Scientist: The site on endoribonuclease YbeY mixes hydrophobic side chains with acidic and basic ones, so a binder has to cover greasy surface without leaving nearby charges unpaired. Our starting design is a 65-residue minibinder.

The target is: MRISVEVINRQRKIRVASKKVISRIKKIVSFLYETKDKKLSKITVKNPAFLLISVIFVGDQKMKELNSKYRGKNSVTDILSFPYLENEPSGNLFLGEIIINPKKVFSQAKQYNKTFWQELDRILAHGILHLLGYDHEVSDSEARKMRKLEQKILSNLKP

The starting binder is: MKKVTEEHARRALRRLDAFQGRNGVPFTYKIPRNPRDVEIFAESDLRAEIMTLRFQDYLDRVLAE

A model of the two together, with the target as the first chain:
């Protein structure tokens, strides 16, 4: 199975190296594949040739618009995830889209005393888990499972 | 700043169509008088909006040549 990542940039406030984003996502998905993550294993049972992920960087205004229209919240958030798992096309699997506000990620990194890339790695791991169907809002048990998995992913990533 | 022609929009749409065909995600489009304002129609408003973000990025790449 090959991992294909497309990075799209619709903001100019924060420079984000697309090649590094692609590398980090491939490492996250490879870790989940190699450790036989239950949700990833379920959607890859038919051995797709390619697993595709789309990442879109947007600014504050676009993120607020998307969050309001599709989540009913009037705020700027750091990430939105939109899975596309309802159909499994033959030969390919499109996991979905992750929409990230890198300006929000930058400010969160400063707040948490982390580098931008440390915080972006956390956000990418979080987004990928949401695309797989993990949801921290379902129950405290699901929230703990998702947090533990995020930490396991991050501990396996090199800086 | 750079004037967008219909040819620019069609080049960006060919890239969008290649991506969607690879993933099996259907869409249609309409090219208005101002080709920067391509209208995209998909199975849902969410899909159309995401495809529009993708189209605009492809268009920016076409214009940067």

Colleague: Every structure and outcome we discuss is a computational prediction, with nothing measured.

Scientist: What does p.Asp57Leu do, in the binder's second helix?

Colleague: It ranks far worse than the start. Asp57 rests against target Ile8 and hydrogen-bonds to the backbone of target Asn9. Leucine cannot make that bond, which may be why the model finds no reliable placement for this variant.

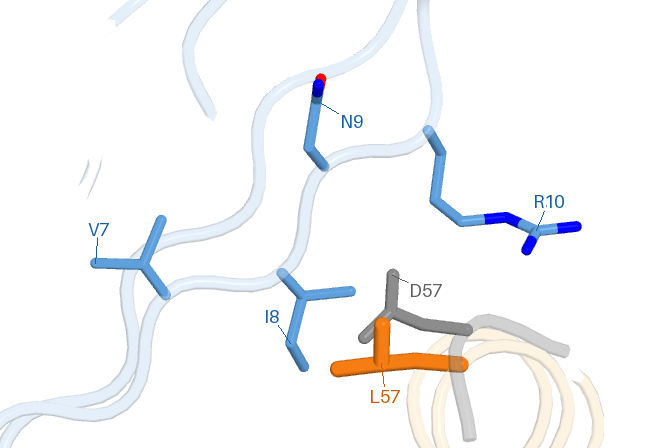
Mutation p.Asp57Leu, with the old side chain gray, the new one orange, and target Val7, Ile8, Asn9 and Arg10 blue. The close-ups each come from a single predicted structure, whose polar contacts are dashed; some don't hold up in repeat predictions, and the text doesn't count them.

Scientist: And next door, p.Tyr58Met?

Colleague: It scores level with the start. Tyr58 lies against target Glu6 and hydrogen-bonds to it, whereas methionine only grazes it. Binder Arg54 gains packing against that glutamate, and binder Phe19 loses target Phe94. The tyrosine's bond seems dispensable.

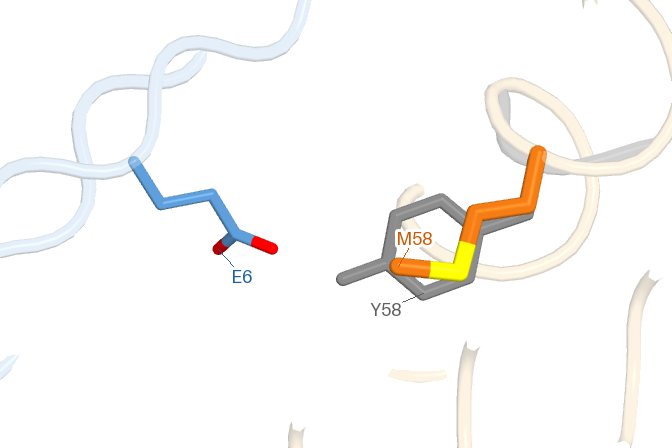
Mutation p.Tyr58Met beside target Glu6.

Scientist: How does p.Asp57Ile fare?

Colleague: It is predicted to bind far worse, and its position on the target is uncertain. Like leucine, isoleucine puts hydrocarbon bulk where aspartate bonds to the target's Asn9 backbone, probably a poor match for that polar group.

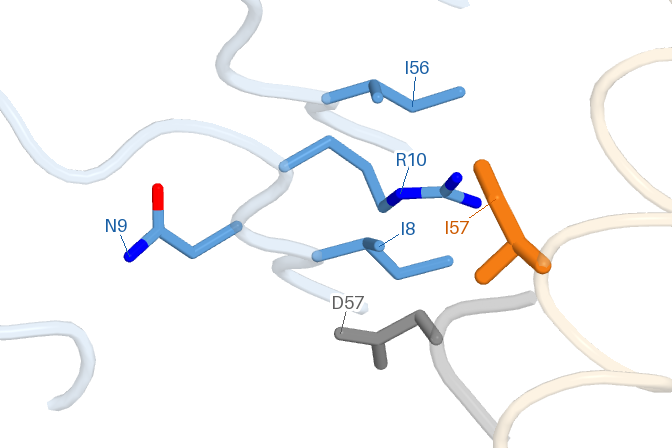
Mutation p.Asp57Ile with target Ile8, Asn9, Arg10 and Ile56.

Scientist: What about p.Leu53Gln, one helical turn earlier?

Colleague: By the model, it is far less likely to bind than the start. Leu53 leans on target Lys62, whose long side chain offers a nonpolar surface. Glutamine may be too polar here, though the variant has no dependable pose to inspect.

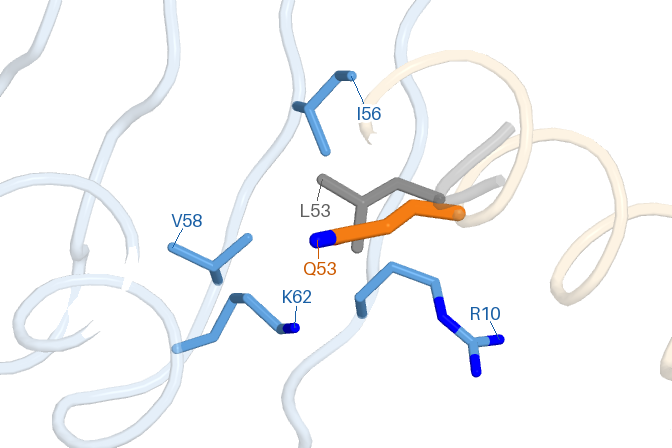
Mutation p.Leu53Gln with target Arg10, Ile56, Val58 and Lys62.

Scientist: What comes of p.Val25Trp + p.Gln56Tyr, in a loop and the second helix?

Colleague: The pair ranks about the same as the start. Val25 touches target Tyr84 and Phe94, while tryptophan keeps only Phe94. Tyr56 settles against target Arg10, which glutamine hardly reaches, and binder Leu53 also meets that arginine. Gains and losses may cancel.

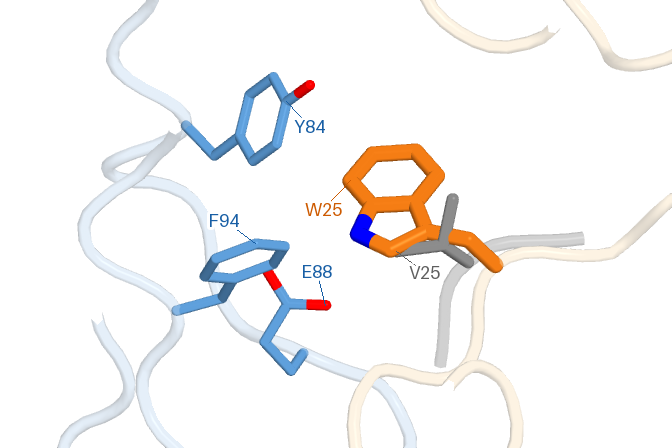
Mutation p.Val25Trp with target Tyr84, Glu88 and Phe94.

Scientist: And p.Val25Ile alone?

Colleague: It scores above the start and becomes the current lead. Isoleucine has the same target partners as valine, Tyr84 and Phe94. Its extra carbon may fill the space beside those rings more snugly, but the contacts alone don't explain the gain.

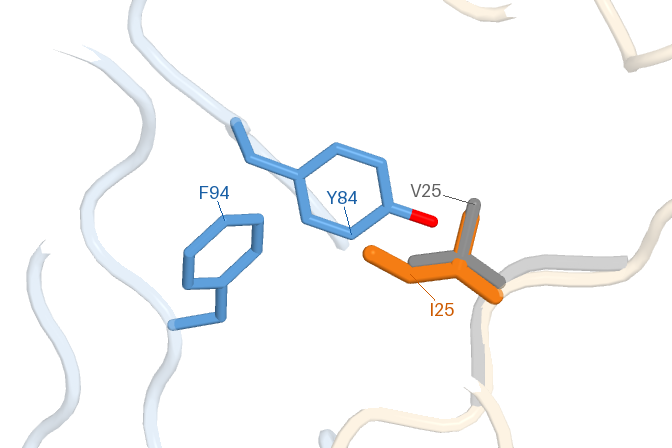
Mutation p.Val25Ile beside target Tyr84 and Phe94.

Scientist: With Ile25 carried forward, what about p.Leu46Tyr + p.Asp57Ala, both in the second helix?

Colleague: Together they are predicted to destabilize the complex. Tyr46 keeps leucine's contacts with target Tyr70 and Phe82 and adds a hydrogen bond to target Glu97. Ala57 still touches target Ile8 but gives up the Asn9 backbone bond, and binder Ile50 loses target Phe82. Either mutation could be responsible.

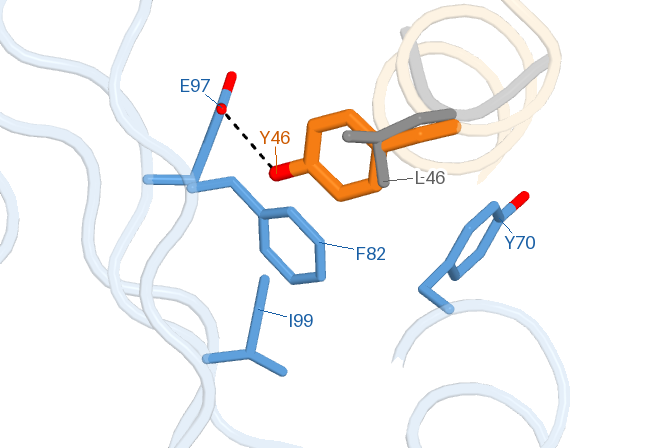
Mutation p.Leu46Tyr with target Tyr70, Phe82, Glu97 and Ile99.

Scientist: What does p.Glu43Pro do, in the loop before that helix?

Colleague: It ranks alongside the current lead and isn't kept. Proline removes a negative charge near target Glu86 but makes no lasting contact itself. Binder Tyr58 gains packing against target Glu6, while binder Ile50 loses target Phe82. Any relief of repulsion brings no net benefit.

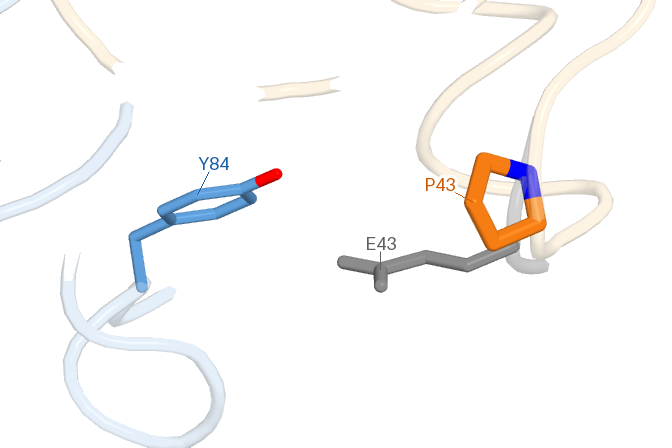
Mutation p.Glu43Pro near target Tyr84.

Scientist: How about p.Glu49Asp + p.Arg54Val, within the second helix?

Colleague: This variant is predicted to bind better and becomes the current lead. The shorter Asp49 keeps the salt bridge to target Lys69 and the hydrogen bond to Tyr70. It gives up target Lys62 and Leu66, but escapes the like charge of Glu65.

Val54 trades arginine's polar bonds to target Glu6, Glu97 and Ser54 for packing against Ile8. Binder Leu53 gains target Ile56, while binder Phe19 loses target Phe94. Less repulsion or a better hydrophobic fit could explain the gain, and neither mutation is isolated.

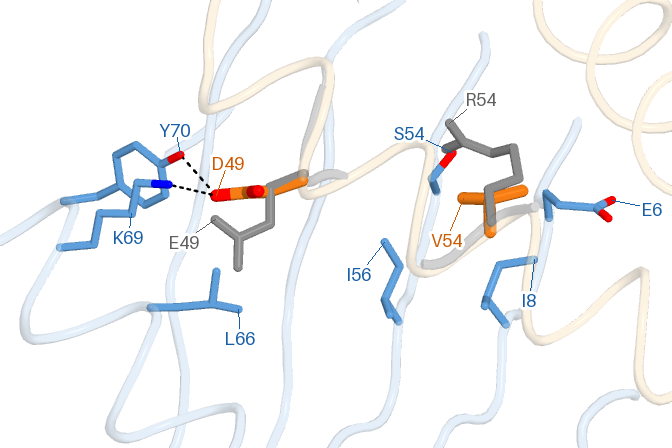
Mutations p.Glu49Asp + p.Arg54Val with target Glu6, Ile8, Ser54, Ile56, Leu66, Lys69 and Tyr70.

Scientist: On that background, what does p.Leu46Tyr do by itself?

Colleague: It scores below the current lead. Tyrosine retains target Tyr70 and Phe82, and both touches and hydrogen-bonds to target Glu97. However, binder Arg47 loses target Tyr84, and binder Leu53 loses target Ile56. The larger ring seems to disturb neighboring packing.

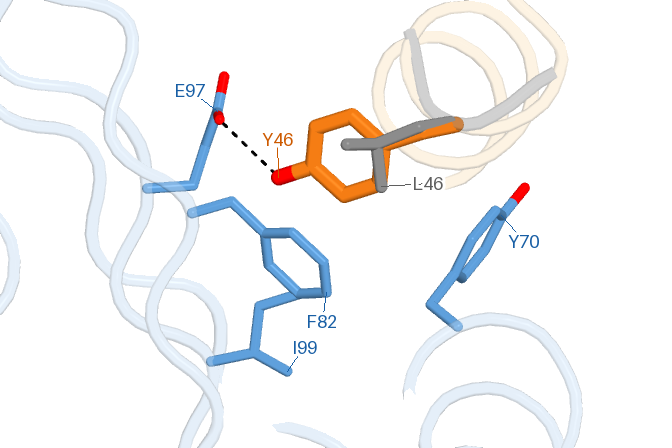
Mutation p.Leu46Tyr among target Tyr70, Phe82, Glu97 and Ile99.

Scientist: And p.Phe19Arg, in the first helix?

Colleague: It is predicted to stabilize the complex and joins the current lead. Phenylalanine merely lies against target Glu6, whereas arginine forms salt bridges with target Glu6 and Glu97 and a hydrogen bond to Ser54. These are the partners binder Arg54 once had, now reached from another helix. Pairing those acids again plausibly outweighs the lost contact between binder Tyr58 and target Ile8.

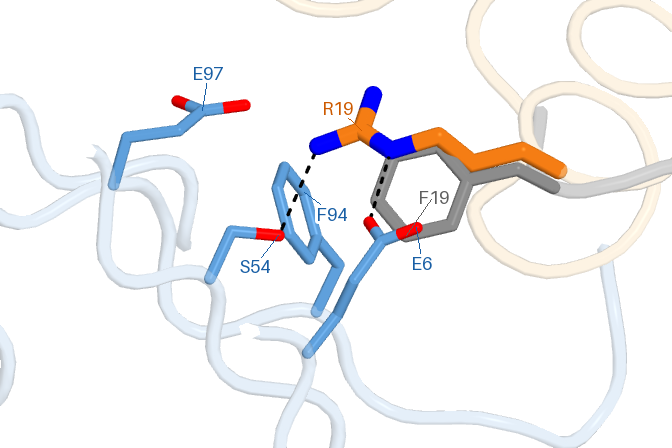
Mutation p.Phe19Arg with target Glu6, Ser54, Phe94 and Glu97.

Scientist: What about the loop mutation p.Ser44Thr?

Colleague: The ranking hardly moves, so serine stays. Neither side chain holds a steady contact with the target, and losing the hydrogen bond from binder Glu43 to target Tyr84 appears to cost little.

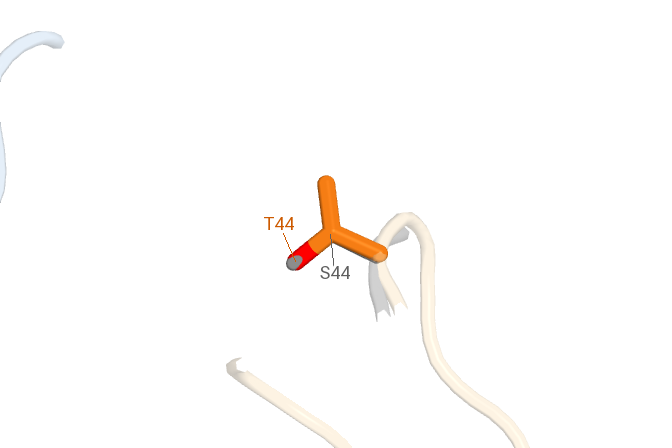
Mutation p.Ser44Thr, with no target residue near enough to show.

Scientist: How does p.Gly24Tyr + p.Leu46Trp fare, in a loop and the second helix?

Colleague: It ranks far worse than the current lead. Gly24 just brushes target Asn87, while tyrosine lies against Glu88. Trp46 adds target Tyr84 to leucine's contacts, and binder Asp45 and Ile50 gain packing too. But binder Arg22, Glu43 and Arg47 lose their polar bonds to target Asn92, Tyr84 and Glu97, respectively. Bulk at either position may shift the binder.

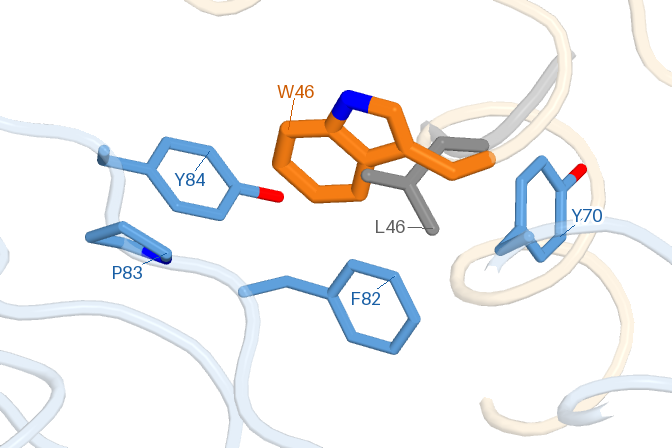
Mutation p.Leu46Trp with target Tyr70, Phe82, Pro83 and Tyr84.

Scientist: And p.Asp60Glu, late in the second helix?

Colleague: It is predicted to bind about as well, and isn't adopted. Glutamate keeps aspartate's salt bridge to target Arg10 and also reaches Arg12. Surface salt bridges often add little because water competes for the charges, which may apply here.

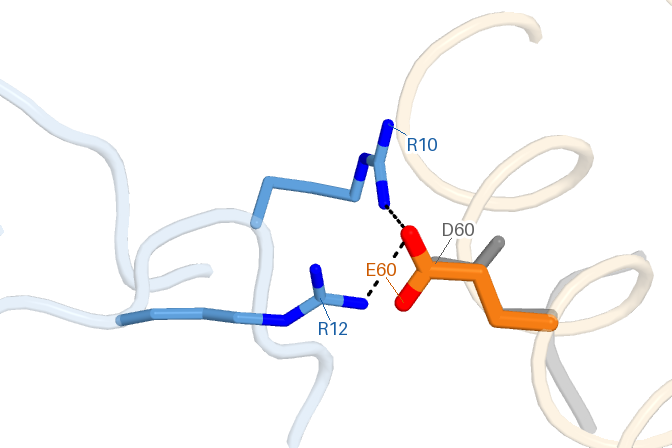
Mutation p.Asp60Glu beside target Arg10 and Arg12.

Scientist: What happens with p.Asp45Val + p.Asp60Gln, toward opposite ends of that helix?

Colleague: The model makes this variant far less likely to bind, and cannot place it with confidence. In the current lead, Asp45 makes a backbone hydrogen bond with target Tyr70, and Asp60 pairs with target Arg10. Glutamine lacks the charge for that pairing, and valine is generally poorer than aspartate at starting a helix. Either could contribute.

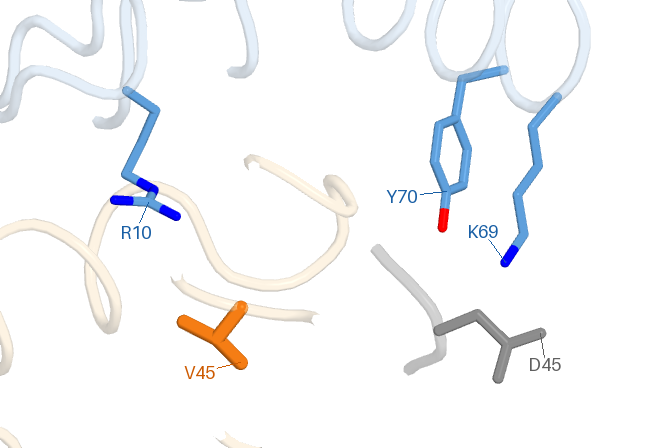
Mutation p.Asp45Val, with the variant laid onto the earlier design's pose, and target Arg10, Lys69 and Tyr70.

Scientist: What does p.Gln56Glu do, in the same helix?

Colleague: It scores about even with the current lead, which stands. Glutamate preserves glutamine's packing against target Arg10 and adds a salt bridge. That arginine already pairs with binder Asp60, so another acid may be redundant.

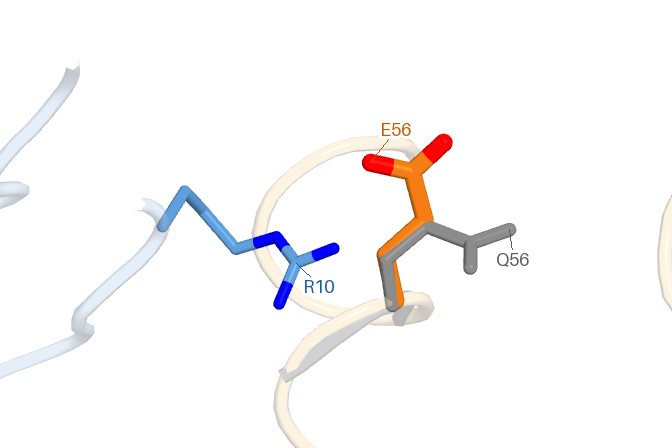
Mutation p.Gln56Glu beside target Arg10.

Scientist: And p.Ile25Lys + p.Leu46Arg?

Colleague: They are predicted to destabilize the complex greatly. Lys25 leaves target Tyr84 and Phe94 for a salt bridge with Glu86. Arg46 keeps leucine's contacts and bonds to the backbone of target Pro83. Binder Ile50 gains target Ile99, but binder Arg22 loses its backbone bond with target Asn92. Charges probably suit these aromatic surfaces poorly, though the two effects can't be separated.

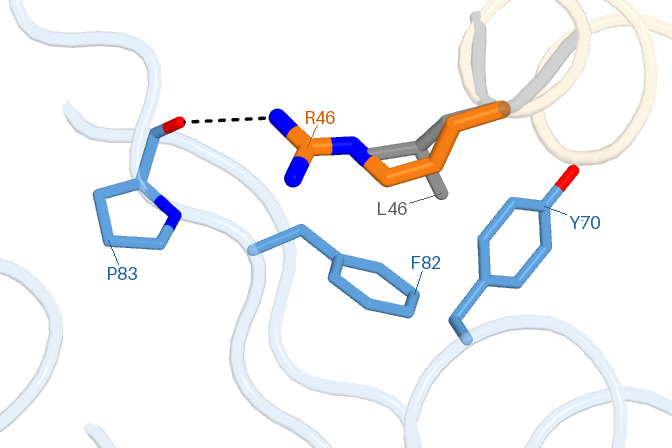
Mutation p.Leu46Arg with target Tyr70, Phe82 and Pro83.

Scientist: How about p.Gly24Leu, in the loop after the first helix?

Colleague: It ranks worse than the current lead. Leucine exchanges a glancing contact with target Asn87 for one with Glu88, and binder Arg19 loses its salt bridge to target Glu97. Glycine may allow a loop shape that larger residues resist, which would also fit the Tyr24 variant.

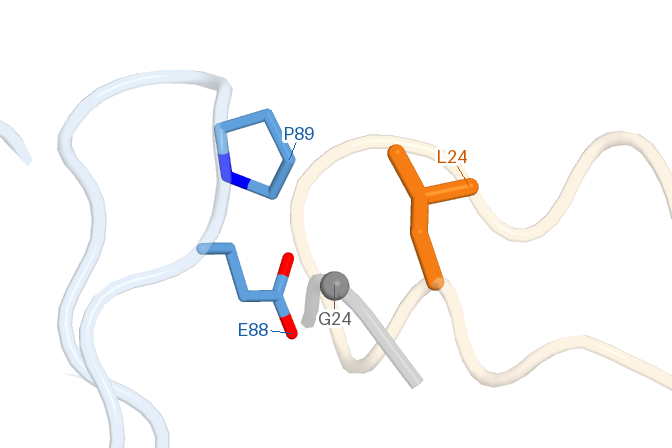
Mutation p.Gly24Leu near target Glu88 and Pro89.

Scientist: What comes of p.Arg19Val + p.Asp45Thr?

Colleague: The pair is predicted to bind worse. Val19 loses arginine's bonds to target Glu6, Glu97 and Ser54, while Thr45 preserves the backbone bond with target Tyr70. Binder Arg15 pairs with target Glu6 instead, and binder Tyr58 gains packing, but binder Leu53 loses target Ile56. The contacts point toward the missing arginine, without clearing threonine.

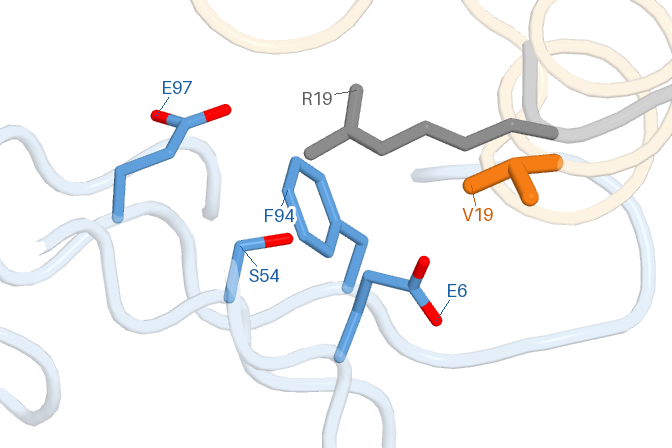
Mutation p.Arg19Val with target Glu6, Ser54, Phe94 and Glu97.

Scientist: Which design is best overall?

Colleague: The one carrying p.Phe19Arg + p.Val25Ile + p.Glu49Asp + p.Arg54Val. It ranks far better than the start, and its interface is predicted with confidence.

Its sequence is: MKKVTEEHARRALRRLDARQGRNGIPFTYKIPRNPRDVEIFAESDLRADIMTLVFQDYLDRVLAE

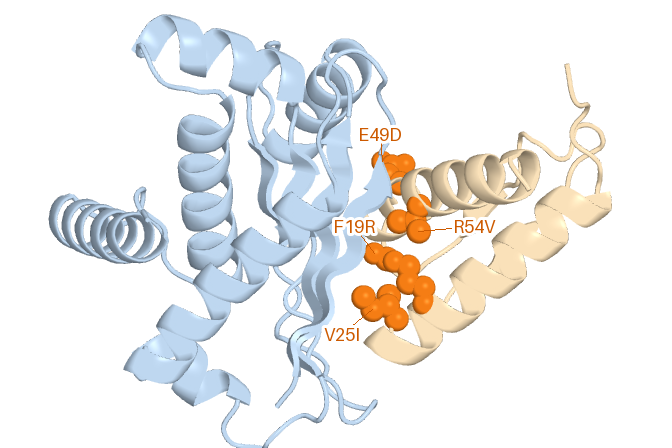
The whole final complex, with the target pale blue, the binder pale orange, and side chains that differ from the start as orange spheres.

Scientist: So what does this target want from a binder?

Colleague: The predictions favor modestly sized aliphatic side chains for packing: binder Ile25 against target Tyr84 and Phe94, binder Leu46 against target Tyr70 and Phe82, and binder Leu53 against target Ile56, Val58 and Lys62. Binder Val54 on target Ile8 and binder Asp49 beside target Lys69 are supported as a pair.

Around that packing, they favor well-placed polar groups: an arginine at binder position 19 for target Glu6 and Glu97, and an aspartate at 57 for the target's Asn9 backbone. Either acid serves at binder position 60, opposite target Arg10.

On the binder, the predictions argue against hydrophobic replacements at 57, glutamine at 53, aromatic bulk at 46 and large residues in place of Gly24. Charges at 25 and 46 and replacements for Asp45 also look unfavorable, though only in combined mutations. Extra salt bridges around target Arg10 bring no clear predicted gain.